How does a small helical protein hold on to a surface where charged side chains sit among greasy ones? This site on a Streptomycetaceae bacterioferritin mixes glutamates, arginines and a lysine with hydrophobic residues and a histidine-bearing loop, and a binder has to accommodate them side by side. All structures and binding outcomes here are computed, and none has been checked by experiment.

The target sequence is: MADFLTDVQTLRDKARDDIMKGPVTASYGTDVDKVIELLNTALATELVCVLRYRQHHFAAKGLDAEPVAEEFLVHSGEEQEHADKLCARITQLGGTPEMDPAKVAGRAHSEYVTAEDLTEMIRENLVAERIAIESYTEMINWVGTADPTTRRVLEEILAKEEEHADDLLSFLE

The starting 72-residue minibinder, our first working design, is: SFFERIRKERNLGNISQLLAEYRAYRDLGISEEENAEYREAAEESLAYLRENADPDDSYAQFLIERLEDLLA

A model of the two together, with the target as the first chain:
């Protein structure tokens, strides 16, 4: 009985000492600064994808362009949703989302490419989606069980990027 | 070029990008020249991490494992 009460008081004292760390508790299973760095890389990638899809939406022309252009706009909006989820998680972990346009392009695992040809647009976006799929898969595997909340965010985004790749492939068939 | 950036800025983010790009492009089919460039960059990155990575940096150690798997 006394040992149990002592253990509880020790837990309470430790929680008070760490209060400024918010959700990053003593049981946090990895280097939080490294997770923040990875999330900012993912954020930069998403921001480049938002802009690339939007440019392609407005630039797409031709007889069969309208359904593809609409899909690009839908994808752009979903990439913005991914960026927002990543920003929210970065902030929760005590980081600052890196959204400076001068830094985003160099950090992103996705290239901003303008194109006029519809087939080229589809191919460039499919390449970008496949690279994003590989990047998210690697991040999920590294996070493992160490940060289940970050893992869940990354898994939700990965599932959507796979859907994007499948959608783009269907336009090339 | 990207490969010049990797050599000049040997950071974990650039190495992670290299892994993602090589896997994605190898799946799609790349030229022998492109494959050789990616493979050389991967080998240089692996050598660098083996020499310089902190053994307690779990992400660096993870990237070592992923590079070894990629190059196997």
């Amino acid at each position: 009985m006394a040992d149990f009460l002592t253990d509880v008081q020790t837990l309470r004292d430790k929680a008070r000492d760490d209060i400024m760390k918010g959700p990053v508790t003593a049981s946090y299973g990895t280097d939080v600064d490294k997770v923040i760095e990875l999330l900012n890389t993912a954020l930069a990638t998403e921001l480049v994808c938002v802009l690339r899809y939007r440019q392609h939406h407005f630039a797409a022309k031709g007889l069969d362009a309208e359904p593809v252009a609409e899909e690009f706009l839908v994808h752009s909006g979903e990439e913005q949703e991914h960026a927002d989820k990543l920003c929210a998680r970065i902030t929760q972990l005590g980081g600052t989302p890196e959204m400076d346009p001068a830094k985003v392009a160099g950090r992103a695992h996705s290239e901003y490419v303008t194109a006029e040809d519809l087939t080229e647009m589809i191919r460039e976006n499919l390449v970008a989606e496949r690279i994003a799929i590989e990047s998210y898969t690697e991040m999920i595997n590294w996070v493992g069980t160490a940060d289940p909340t970050t893992r869940r965010v990354l898994e939700e985004i990965l599932a959507k990027e796979e859907e994007h790749a499948d959608d783009l492939l269907s336009f090339l068939e | 070029s990207f490969f010049e950036r990797i050599r000049k800025e040997r950071n974990l983010g650039n190495i992670s990008q290299l892994l993602a790009e090589y896997r994605a492009y190898r799946d799609l089919g790349i030229s022998e020249e492109e494959n050789a460039e990616y493979r050389e960059a991967a080998e240089e990155s692996l050598a660098y991490l083996r020499e310089n990575a902190d053994p307690d940096d779990s992400y660096a150690q993870f990237l070592i494992e992923r590079l070894e798997d990629l190059l196997a």

The first variant changes the binder's Gln17 to Val and Leu28 to Arg, and predicted affinity falls sharply. In the starting design, these helix 2 residues rest against the target's His109 and Arg130, respectively. The variant has no reliable bound arrangement. Repulsion between the two arginines is plausible, but neither mutation is tested alone.

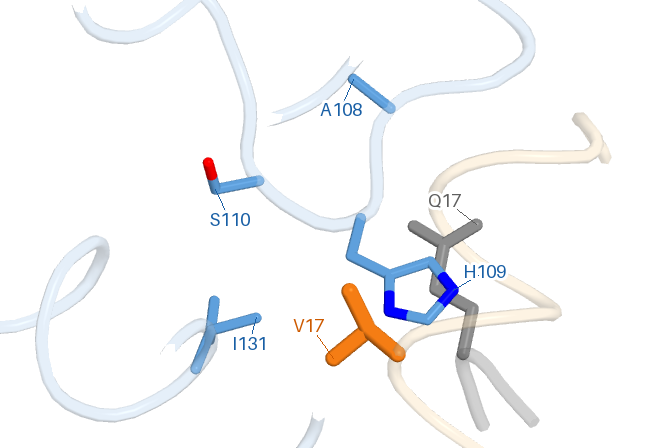
Gln17 to Val, with the old side chain in gray, the new one in orange, and target residues including His109 and Ile131 in blue. These views use one predicted model apiece and draw its polar contacts as dashes; the discussion ignores those that don't recur across predictions.

Changing the binder's Asp27 to Glu greatly decreases its computed affinity. Asp27, on helix 2, forms a salt bridge with the target's Arg130 while lying near the target's Glu134. Glutamate keeps the charge and adds one carbon, yet the binder can no longer be placed with confidence. Reach may matter as much as charge here.

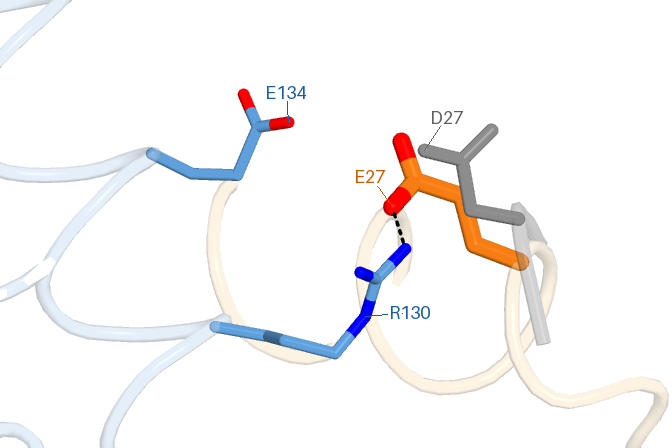
Asp27 to Glu beside the target's Arg130 and Glu134.

In this model, Gly13 to Asn appears to leave the binder far better at binding. Glycine at this helix 2 position offers only a backbone hydrogen bond to the target's His109. Asparagine keeps it, nestles against the target's Thr41, and adds hydrogen bonds to Thr41, His109 and the backbone of Arg107. Its amide can both donate and accept, which probably suits these polar neighbors. The binder's Ser16 also gains a hydrogen bond to His109. This variant becomes the working design.

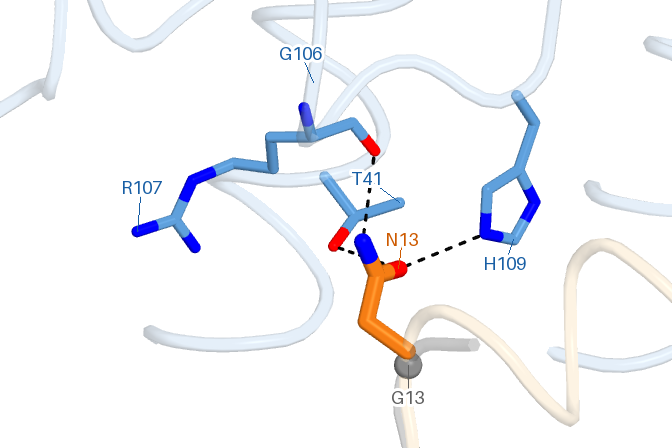
Gly13 to Asn with the target's Thr41, Gly106, Arg107 and His109.

For the Tyr59 to Phe variant, predicted affinity falls relative to the working design. On binder helix 4, tyrosine touches the target's Leu38 and Trp142, whereas phenylalanine touches only Trp142. Removing the hydroxyl seems to cost useful packing, and Tyr59 stays.

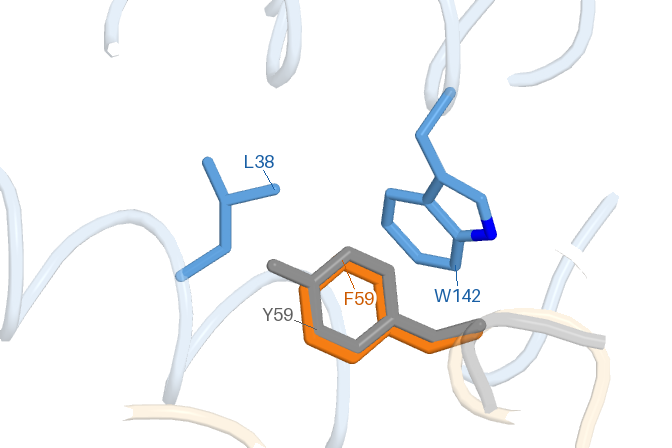
Tyr59 to Phe near the target's Leu38 and Trp142.

Within binder helix 2, changing Ala20 to Val and Arg23 to Lys increases modelled affinity. Valine keeps alanine's contacts with the target's Glu134 and Ser135 and also reaches His109 and Glu138. Arg23 only leans on Glu134 in the working design, while lysine adds salt bridges to both glutamates. Fuller packing, better charge pairing or both could explain the gain. The two mutations join Asn13 in the working design.

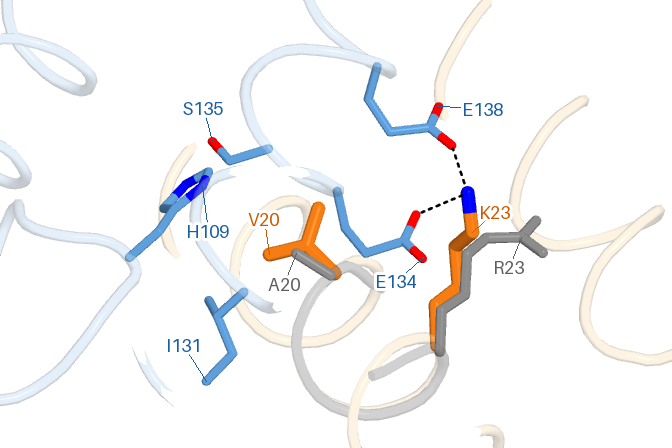
Ala20 to Val and Arg23 to Lys among the target's His109, Ile131, Glu134, Ser135 and Glu138.

Glu37 to Arg is predicted to leave the binder about as good at binding as before. Neither side chain at this helix 3 position makes lasting contact with the target, which is probably why a charge reversal matters so little. The mutation is not kept.

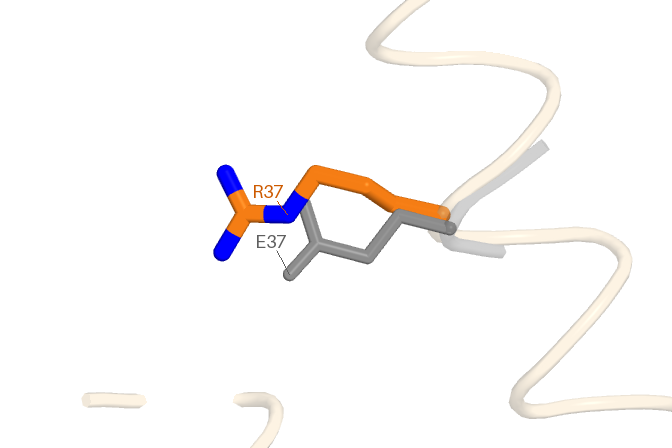
Glu37 to Arg, with no target residue close enough to draw.

With Gln17 to Tyr and Glu37 to Arg together, expected affinity stays roughly level. Tyrosine still lies against the target's His109 but gives up glutamine's hydrogen bond to that residue's backbone, and binder position 37 remains out of contact. Gains and losses elsewhere may balance out. The working design is unchanged.

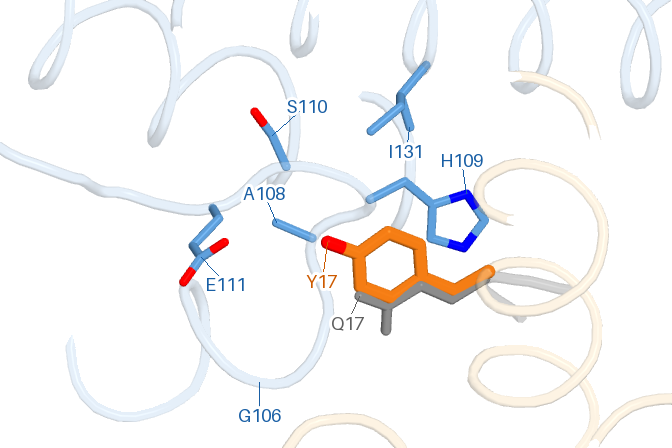
Gln17 to Tyr with target residues including His109, Glu111 and Ile131.

Changing the binder's Asn35 to Asp hardly alters its computed affinity. This helix 3 position has no persistent target partner before or after, so the added charge presumably has little to act on. Asn35 stays.

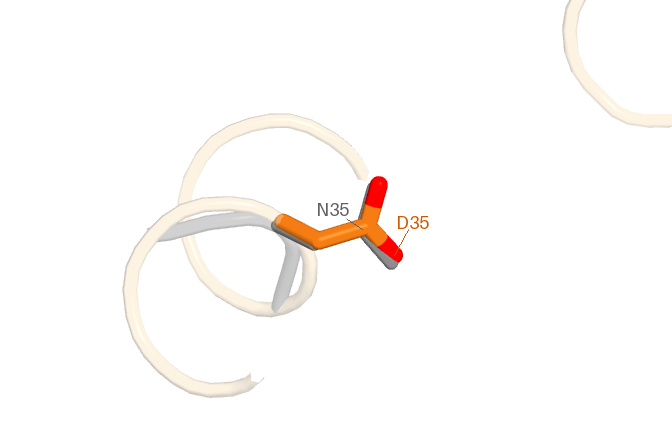
Asn35 to Asp, with no target residue near enough to show.

In the model, Leu28 to Met appears to make the binder worse at binding. Leucine sits against the target's Arg130, and methionine touches Val127 as well. Elsewhere, the binder's Val20 loses the target's His109, and the binder's Phe62 loses the target's Glu138. The longer, more flexible side chain may gain its contact at the expense of the wider fit, and it is dropped.

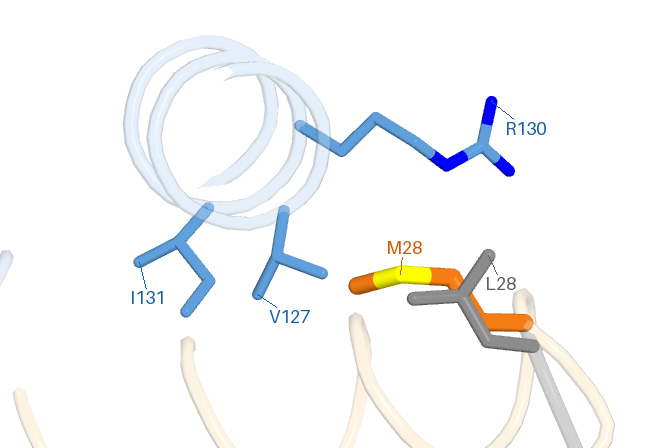
Leu28 to Met beside the target's Val127, Arg130 and Ile131.

For the variant combining Leu19 to Ile with Lys23 to Asp, predicted affinity falls steeply. On binder helix 2, isoleucine only grazes the target's Glu138, where leucine was well seated. Aspartate loses both of lysine's salt bridges and puts a negative charge beside the target's Glu134. That reversal is the likelier cause, though the pair cannot be separated. Neither is kept.

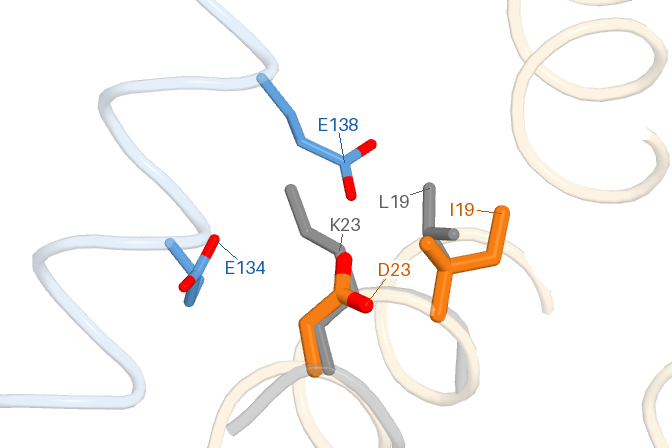
Leu19 to Ile and Lys23 to Asp with the target's Glu134 and Glu138.

Changing the binder's Lys23 to Ser and Asp57 to Asn greatly decreases modelled affinity. Serine still touches the target's Glu134 but forms no salt bridge to it or to Glu138. In a binder loop, asparagine loses Asp57's salt bridge to the target's Lys34. Removing charge pairs at two separate places probably explains the drop, in unknown shares, and the working design stands.

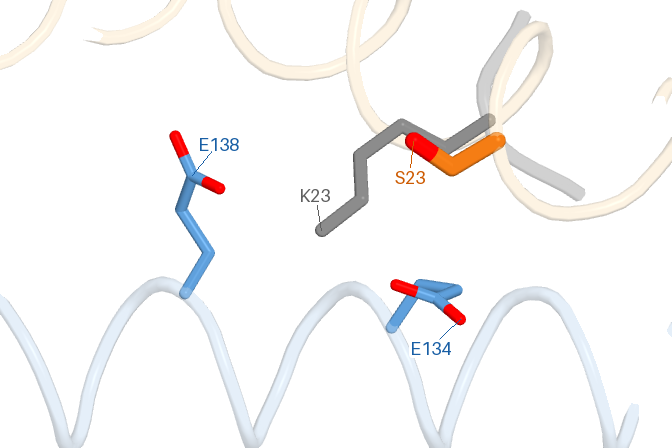
Lys23 to Ser near the target's Glu134 and Glu138.

Leu63 to Met leaves predicted binding much as it was. Although binder helix 4 contributes to the interface, neither side chain at this position steadily engages the target. Leu63 stays.

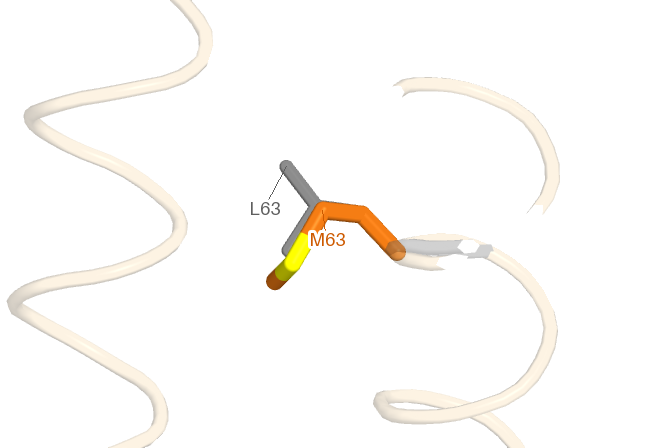
Leu63 to Met, with no target residue within drawing range.

For the Arg5 to His variant, computed affinity falls. Arg5, on binder helix 1, just brushes the target's Gly106, and histidine has no stable contact. The binder's Asp27 also ends up near the like-charged Glu134 of the target, but these small changes do not clearly explain the loss. Arg5 is retained.

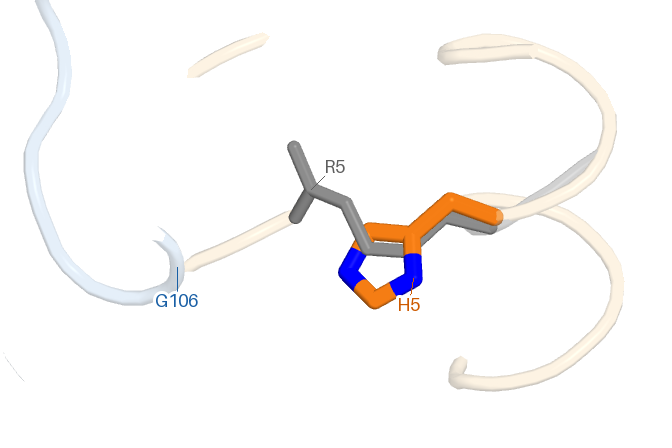
Arg5 to His with the target's Gly106.

Within the binder, changing Asp57 to Trp sharply decreases expected affinity. The salt bridge to the target's Lys34 disappears, and the large ring finds no lasting partner. The binder's Tyr59 now touches Lys34, which apparently does not compensate. Lost charge, added bulk or both may be responsible, and Asp57 stays.

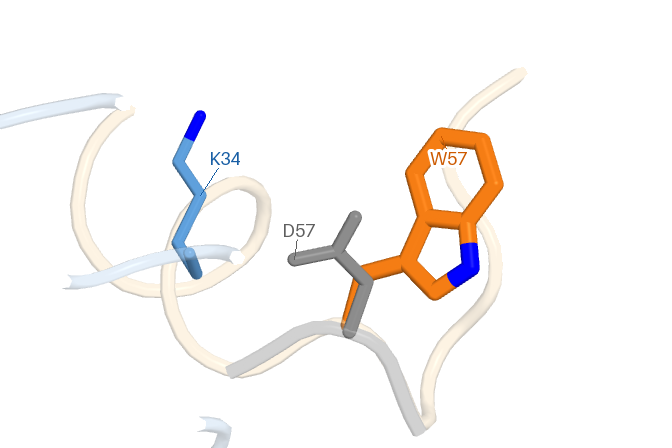
Asp57 to Trp beside the target's Lys34.

In this model, Arg5 to Met together with Glu21 to Asp appears to leave the binder far worse at binding. Methionine loses the faint contact with the target's Gly106. On helix 2, aspartate escapes Glu21's proximity to the target's negatively charged Glu111, but only skims His109 and Ile131. The binder's Asn13, Val20 and Phe62 each lose some packing, suggesting a broader loosening that cannot be assigned to either mutation. Both are discarded.

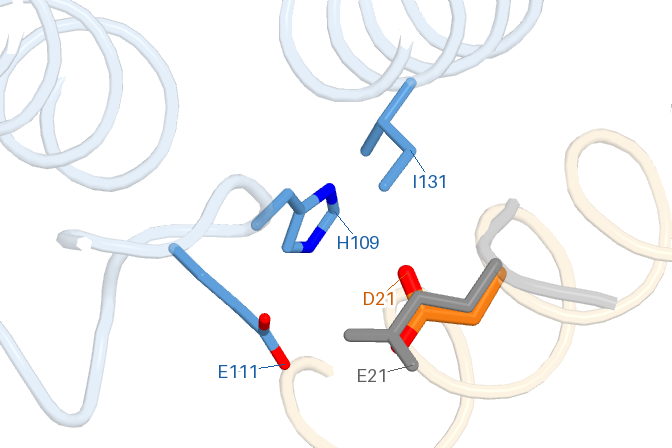
Glu21 to Asp among the target's His109, Glu111 and Ile131.

The best design overall carries Gly13 to Asn, Ala20 to Val and Arg23 to Lys. Its interface is modelled with confidence, and it is predicted to bind far better than the start.

Its sequence is: SFFERIRKERNLNNISQLLVEYKAYRDLGISEEENAEYREAAEESLAYLRENADPDDSYAQFLIERLEDLLA

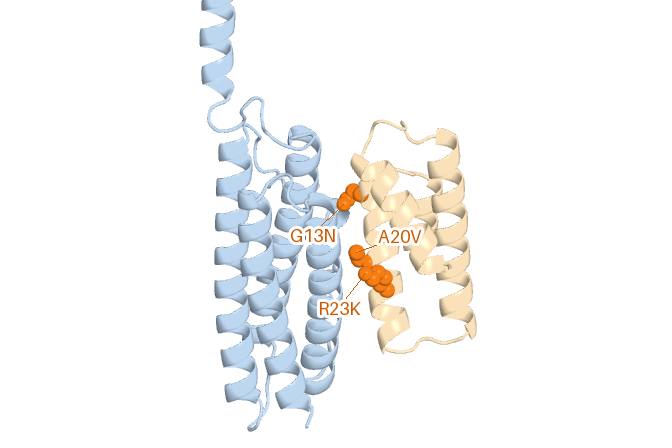
The final complex, with the target in pale blue, the binder in pale orange, and the side chains of Asn13, Val20 and Lys23 as orange spheres.

So what does this target want? The predictions favor an interface carried mainly by binder helix 2. Position 13 benefits from an amide that hydrogen bonds to the target's Thr41, Arg107 backbone and His109. A compact hydrophobic residue at 20 and a lysine at 23 are favored as a pair, facing the target's Glu134 and Glu138. Aspartate at 27 and leucine at 28 suit the target's Arg130. Beyond that helix, the predictions favor aspartate at 57 for the target's Lys34 and tyrosine at 59 for its Leu38 and Trp142.

They argue against giving up salt bridges, placing an acid at 23, or swapping Arg5 for histidine. They also warn against trusting conservative swaps, since glutamate at 27, methionine at 28 and phenylalanine at 59 all weaken predicted binding. The mutations tried at binder positions 35, 37 and 63, which lack steady target partners, make little difference.